An isoleucine stands out near the end of the target chain, a greasy side chain between an aspartate and two terminal glycines. The target is a MoaD/ThiS family protein from a Candidatus Bathyarchaeota archaeon, and the binder is a 76-residue minibinder. Every structure here, and every verdict on binding, is computed rather than measured.

Target: MEVRIRYLSREMAKLFGSDKKREIISLSDNAKYEDLLNLLNEKYKKAVETLYGGKYREMMSDVFMFICEGNFVEGMSDKKINPNSEVLVAYADIGG

Starting binder: SEETVREIVGIFLRNLRRYKRKVEEQIASSSSPERRRDLRDEYRRKYRAFVGNVYEALEFLGADPEEYRPEFAELA

Computed backbone of the complex, before any changes:
């Protein structure tokens, strides 16, 4: 299945290995939101390793918000992904 | 849901307030008028970009940005 991701800014998209604010991610046809969160976490870890010399400090959920259909994705982790919806990824830090 | 929107806005406001305080501390510790001006200019640029992103997120959620505009405007 293809899952549409929208990053809130280009700066944040880079933290997930994307040079664009919109990305399409391929997952298995029966994927759950937990599978998407795990993949996003691996993308984040890889990007942080590249930018900061291999250090991965904090859980993704402490820094980012993942929102779909008006809800936090973490609250729906065991649910099947709705392929017709878009997932918003928001990094609320403004200064670094 | 409306509860989720309020929670998201709260996170954005908290982070913006924290950043504003950090910049104000940097300004207070700077003896250079040019450095202080540069810090204020940087804050304004980042503020505008950040609030724009907040309003984009609100539109994604189907919420009305005008409901939250005064709280963000206070931090300009």
């Amino acid at each position: 299945m293809e899952v549409r991701i929208r990053y809130l800014s280009r700066e944040m998209a880079k933290l997930f290995g994307s040079d664009k604010k919109r990305e399409i991610i391929s997952l298995s046809d029966n994927a759950k939101y937990e599978d998407l969160l795990n993949l996003l976490n691996e993308k984040y870890k890889k990007a942080v390793e590249t930018l900061y010399g291999g250090k991965y400090r904090e859980m993704m959920s402490d820094v980012f918000m993942f929102i779909c259909e008006g809800n936090f994705v973490e609250g729906m982790s065991d649910k099947k992904i709705n392929p017709n919806s878009e997932v918003l990824v928001a990094y609320a830090d403004i200064g670094g | 849901s409306e509860e989720t929107v309020r929670e998201i806005v709260g996170i954005f406001l908290r982070n913006l307030r924290r950043y504003k305080r950090k910049v104000e501390e940097q300004i207070a510790s700077s003896s250079s008028p040019e450095r202080r001006r540069d810090l204020r200019d940087e804050y304004r640029r980042k503020y505008r970009a950040f609030v724009g992103n907040v309003y984009e997120a609100l539109e994604f959620l189907g919420a009305d940005p005008e409901e939250y505009r005064p709280e963000f405007a206070e931090l300009a």

Substitutions are always in the binder. Each step is compared with the reference, the best design so far.

### Step 1: Positions 11 and 46

What does Ile11→Val + Lys46→Ala do?

Prediction: Computed binding is about unchanged. The starting design has no reliable placement on the target, and shortening a side chain in each of helices 1 and 2 supplies none.

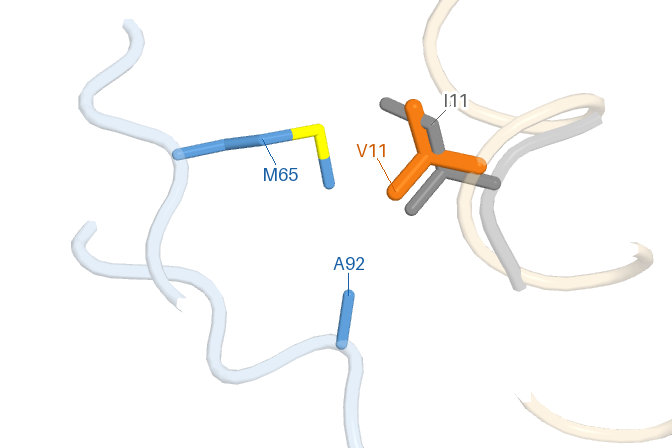
Ile11→Val with target Met65 and Ala92, the old side chain in gray, the new in orange and target residues in blue. The close-ups each come from a single predicted structure, whose polar contacts are dashed; some don't hold up in repeat predictions, and the text doesn't count them.

### Step 2: Four positions

How does Ser1→Ile + Asn53→Ser + Phe60→Asn + Leu61→Tyr fare?

Prediction: It underperforms in silico. Helix 2 becomes more polar at 60 and 61, but neither design docks convincingly, so contacts cannot explain the decline.

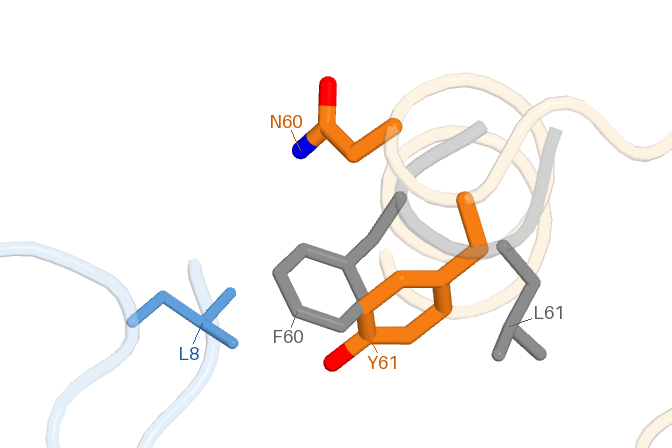
Phe60→Asn + Leu61→Tyr with target Leu8, the old binder laid onto the new pose.

### Step 3: Positions 8 and 57

What follows from Ile8→Val + Ala57→Thr?

Prediction: Computed binding goes up sharply, and this becomes the reference. A defined complex appears, with Val8 against target Met65 and Phe72, and Thr57 against target Leu88. Both compact, branched side chains plausibly suit this hydrophobic surface, though neither can be credited alone.

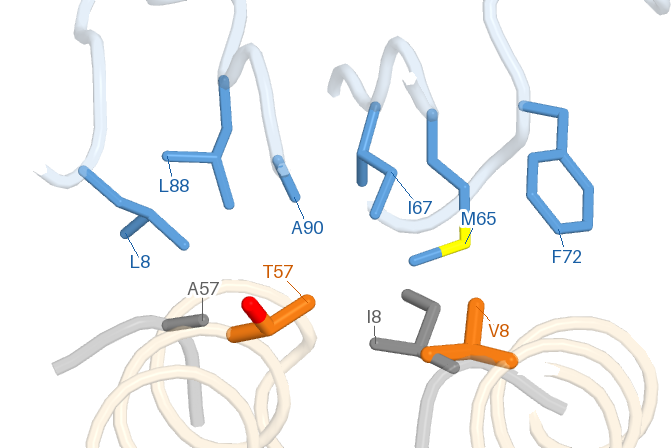
Ile8→Val + Ala57→Thr with target Met65, Phe72 and Leu88.

### Step 4: Positions 7 and 60

What about Glu7→Tyr + Phe60→Tyr?

Prediction: The pair is computed to be strongly unfavorable. In the reference, Glu7 touches target Phe72, and Phe60 lies on target Ile67, Glu86 and Leu88. With the tyrosines, no dependable pose remains.

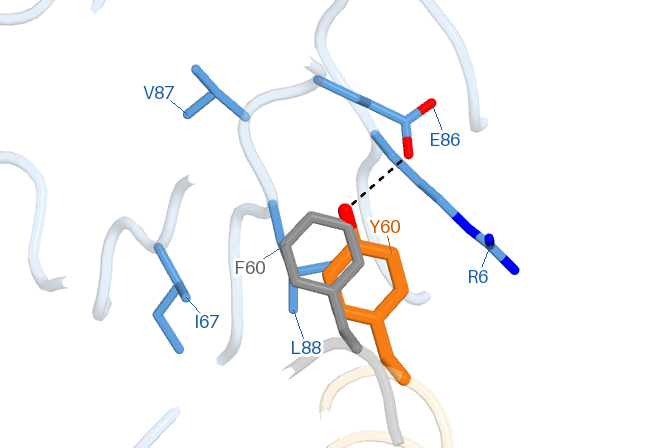
Phe60→Tyr with target Ile67, Glu86 and Leu88.

### Step 5: Positions 53 and 60

And Asn53→Tyr + Phe60→Tyr?

Prediction: This variant is predicted to bind worse. Tyr53 keeps target Leu8, adds Ala90 and Tyr91, and hydrogen-bonds to the Tyr91 backbone. However, Tyr60 leaves the phenylalanine's contacts for target Arg6, whose salt bridge with binder Glu56 disappears. The added hydroxyl may suit the Ile67 and Leu88 patch poorly.

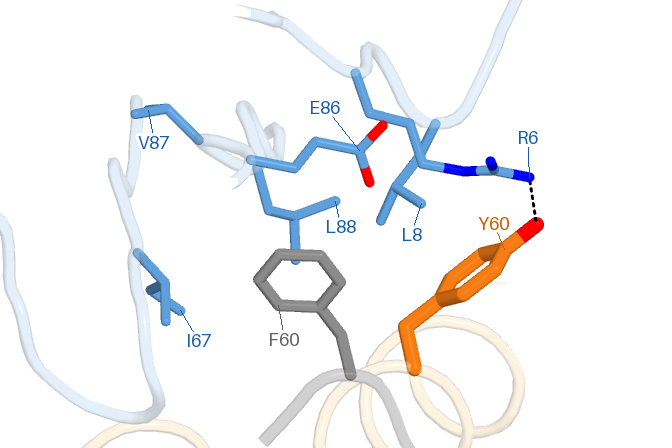
Phe60→Tyr with target Arg6, Ile67 and Leu88.

### Step 6: Positions 60 and 61

How does Phe60→Leu + Leu61→Trp compare?

Prediction: Computed binding drops steeply. Leu61 normally rests on target Ile67 and Gly70, beside Phe60. Both replacements are hydrophobic, yet the placement becomes uncertain, suggesting that shape matters too.

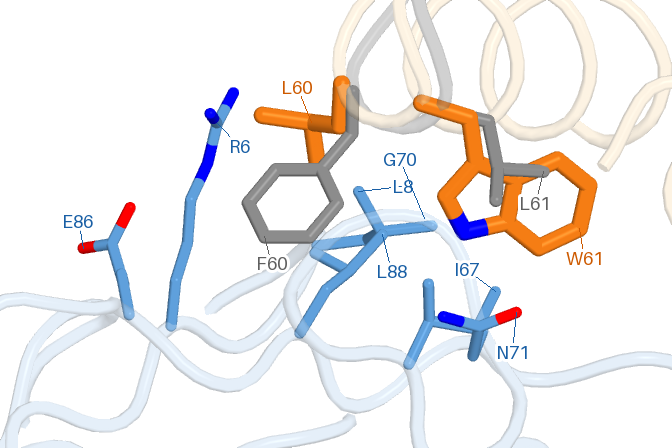
Phe60→Leu + Leu61→Trp with target Ile67, Gly70 and Leu88, the variant laid onto the earlier pose.

### Step 7: Along helix 2

What comes of Lys46→Glu + Phe50→Ile + Phe60→Leu + Leu61→Gln?

Prediction: The set underperforms badly in silico and has no settled pose. Lys46 and Phe50 had flanked target Ile94, with Phe50 also touching Asp93. Both ends of the helix's contact strip change together, so the cause is unresolved.

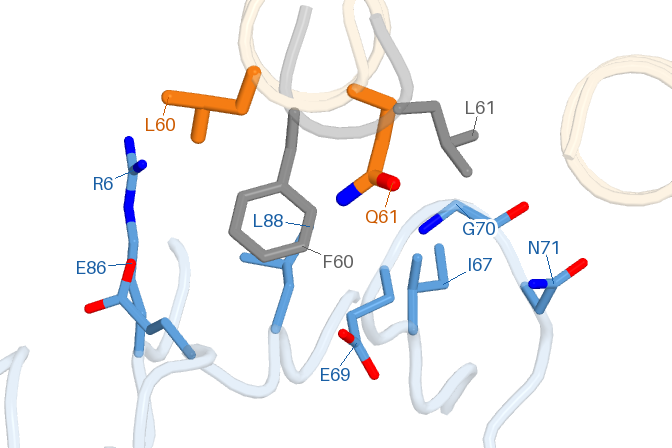
Phe60→Leu + Leu61→Gln with target Ile67, Gly70 and Leu88, the variant laid onto the earlier pose.

### Step 8: Both helices

Where does Asn15→Leu + Lys46→Gln + Asn53→Glu + Leu61→Ala lead?

Prediction: It is predicted to bind far worse, with no reliable docking. Leucine cannot make Asn15's side-chain hydrogen bond to the target Ala92 backbone, and alanine offers target Ile67 less surface than Leu61. Either may contribute.

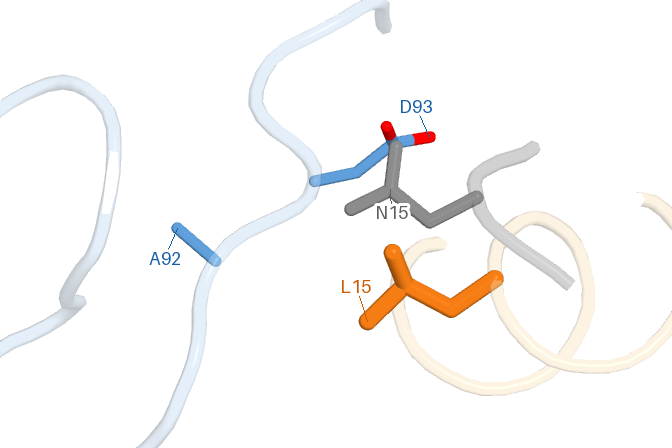
Asn15→Leu with target Ala92 and Asp93.

### Step 9: Positions 19 and 56

What is the effect of Tyr19→Glu + Glu56→Gln?

Prediction: Computed binding holds roughly level. Position 19 keeps target Ile94 but loses Gly95, while neutral Gln56 keeps target Leu8 but loses Arg6 and its salt bridge. Binder Asn53 gains a hydrogen bond to the target Tyr91 backbone, perhaps compensating.

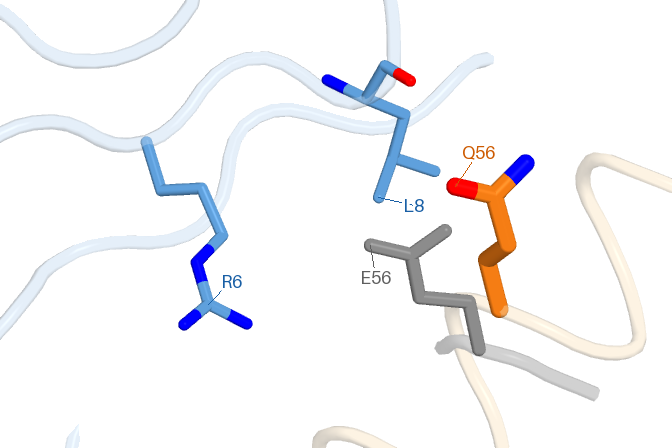
Glu56→Gln with target Arg6 and Leu8.

### Step 10: Positions 16 and 46

What happens with Leu16→Val + Lys46→Arg?

Prediction: The pair is about neutral in silico. Val16 meets target Ile94, which Leu16 only grazed. Arg46 touches Ile94 as lysine did, probably through its similar hydrocarbon stem.

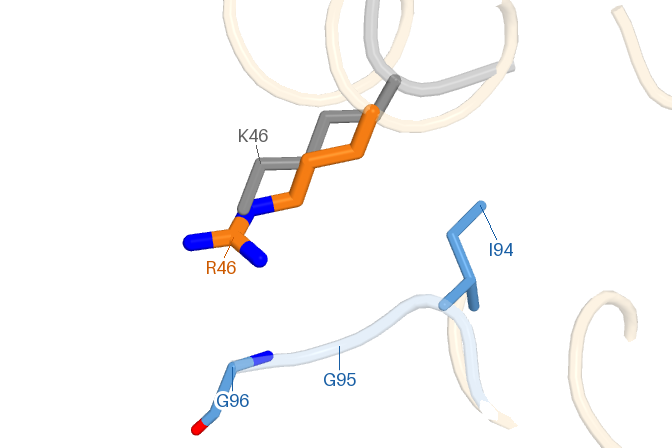
Lys46→Arg with target Ile94, Gly95 and Gly96.

### Step 11: Positions 16 and 60

How about Leu16→Lys + Phe60→Trp?

Prediction: Computed binding goes down heavily. The pose becomes unreliable, perhaps because tryptophan fits target Ile67 and Leu88 poorly, or because lysine brings charge near target Ile94.

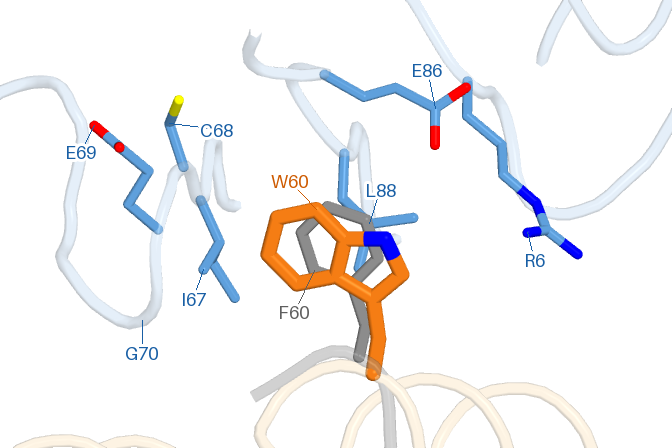
Phe60→Trp with target Ile67, Glu86 and Leu88.

### Step 12: Positions 8 and 11

What does Val8→Ile + Ile11→Pro bring?

Prediction: It is computed to be highly unfavorable. Both original residues touch target Met65, and the variant has no trustworthy placement. Proline likely disrupts helix 1, so this says little about isoleucine at 8.

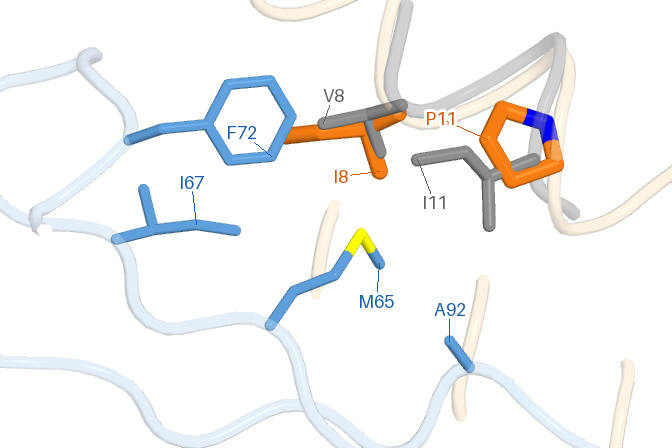
Val8→Ile + Ile11→Pro with target Met65 and Phe72.

### Step 13: Positions 19 and 46

How does Tyr19→Asn + Lys46→Leu perform?

Prediction: It is predicted to bind about as well as the reference. Both positions still touch target Ile94, although 19 loses Gly95. Apparently neither the ring at 19 nor the charge at 46 is essential.

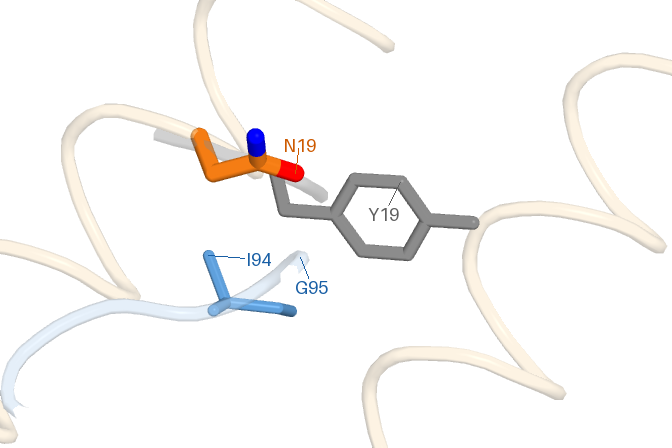
Tyr19→Asn with target Ile94 and Gly95.

### Step 14: Positions 6, 7, 27 and 53

What results from Arg6→Leu + Glu7→Ala + Ile27→Val + Asn53→Asp?

Prediction: This outperforms in silico and becomes the reference. Ala7 retains target Phe72, Asp53 retains target Leu8, and binder positions 6 and 27 still make no lasting contact. Binder Ser1 gains a hydrogen bond to target Asn71. Removing a charge beside Phe72 might help, but the contacts single out no cause.

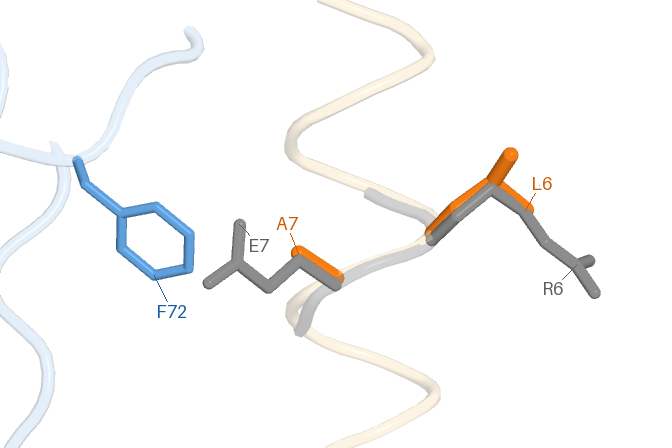
Glu7→Ala + Arg6→Leu with target Phe72.

### Step 15: Positions 50 and 61

What about Phe50→Ile + Leu61→Asp?

Prediction: Computed binding falls a long way. Ile50 keeps target Ile94, whereas Asp61 keeps target Gly70 but loses Ile67, plausibly because a carboxylate suits that nonpolar neighbor poorly. Binder Ser1, Ile11 and Tyr19 also lose contacts.

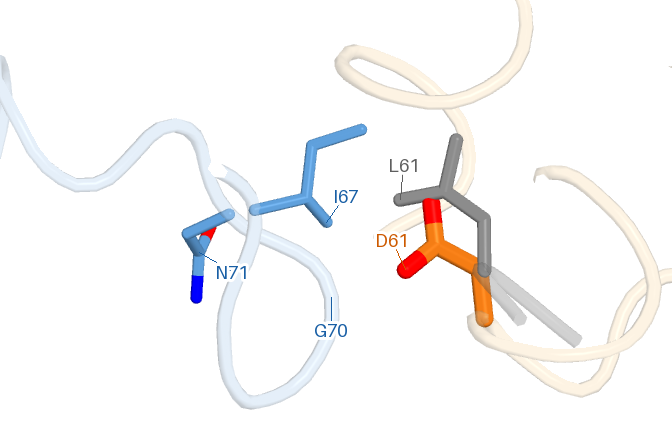
Leu61→Asp with target Ile67, Gly70 and Asn71.

### Step 16: Positions 11, 19, 47 and 50

How does Ile11→Ser + Tyr19→Phe + Tyr47→Leu + Phe50→Leu do?

Prediction: It is predicted to bind much worse. Serine replaces a hydrophobic partner of target Met65, while three side chains around target Ile94 change, including Tyr47, which only brushed it. No clear pose survives to separate these effects.

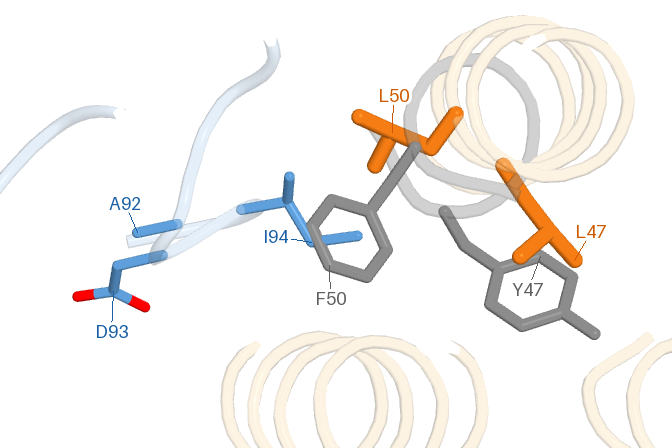
Phe50→Leu + Tyr47→Leu with target Ala92, Asp93 and Ile94.

### Step 17: Positions 12 and 15

What follows from Phe12→Val + Asn15→Ser?

Prediction: The pair is computed to be favorable and becomes the reference. Val12 only skims target Met65 and Ala92, where Phe12 made fuller contact, while binder Ile11 gains Ala92. Ser15 trades asparagine's bond to the Ala92 backbone for hydrogen bonds to target Asp93 and the Ile94 backbone. The smaller pair may let the target's tail settle closer.

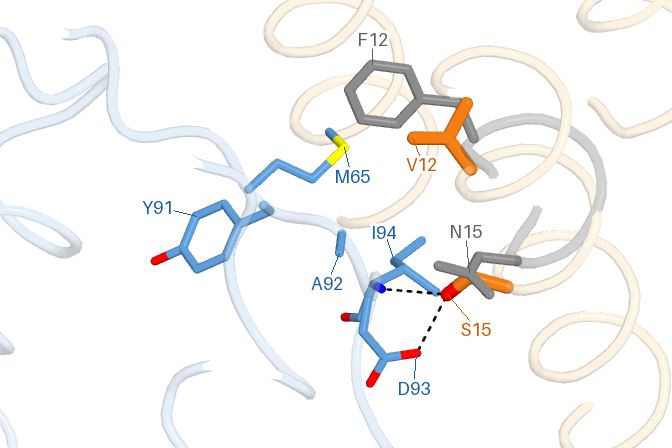
Asn15→Ser + Phe12→Val with target Met65, Ala92, Asp93 and Ile94.

### Step 18: Positions 8 and 56

What does Val8→Phe + Glu56→Ile change?

Prediction: Computed binding stays about the same. Phe8 keeps target Met65 and exchanges Phe72 for Ala92. Ile56 keeps target Leu8 without the Arg6 salt bridge, while binder Ser1 and Thr4 gain hydrogen bonds to target Asn71. Gains and losses may cancel.

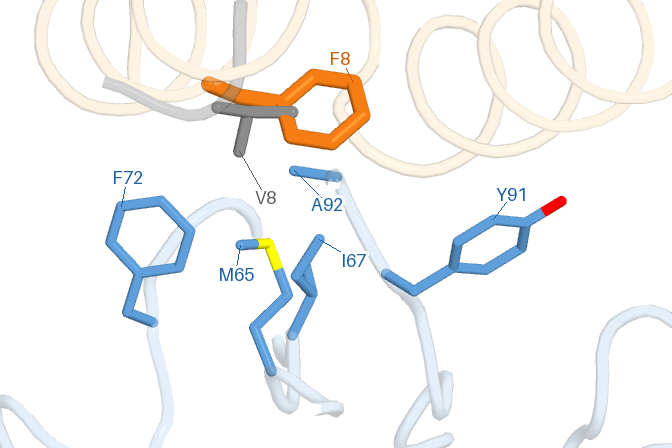
Val8→Phe with target Met65, Phe72 and Ala92.

### What the predictions favor

The best design carries the substitutions of steps 3, 14 and 17. It is predicted to bind far better than the start, with a confidently modelled interface.

Final binder: SEETVLAVVGIVLRSLRRYKRKVEEQVASSSSPERRRDLRDEYRRKYRAFVGDVYETLEFLGADPEEYRPEFAELA

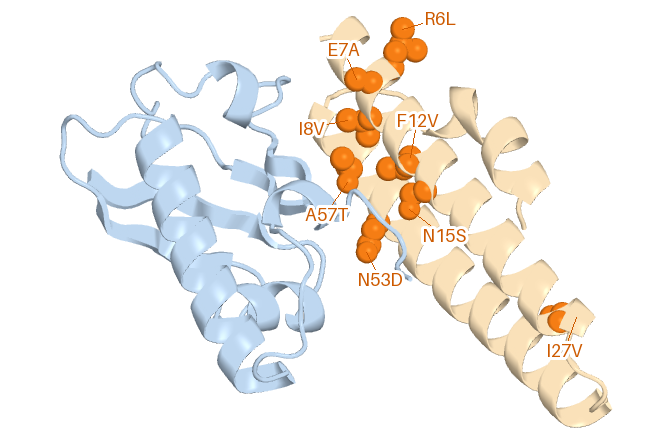
The final complex, target pale blue and binder pale orange, with side chains that differ from the start as orange spheres.

The predictions favor hydrophobic coverage of the target's strands. On helix 1, Val8 and Ile11 cover target Met65, while Ala7 and Val8 meet Phe72; position 8 also accepts phenylalanine. On helix 2, compact Thr57 meets target Leu88 and Ala90, with Phe60 and Leu61 on Ile67.

At the target's tail, they favor Phe50 against Ile94 and small, hydrogen-bonding Ser15 paired with Val12. Binder positions 19 and 46 tolerate varied side chains, and the Glu56 salt bridge to target Arg6 appears dispensable.

They argue against proline or serine at 11 and against replacing Phe50, Phe60 or Leu61. Every such variant fares worse in silico, though each carries other substitutions too.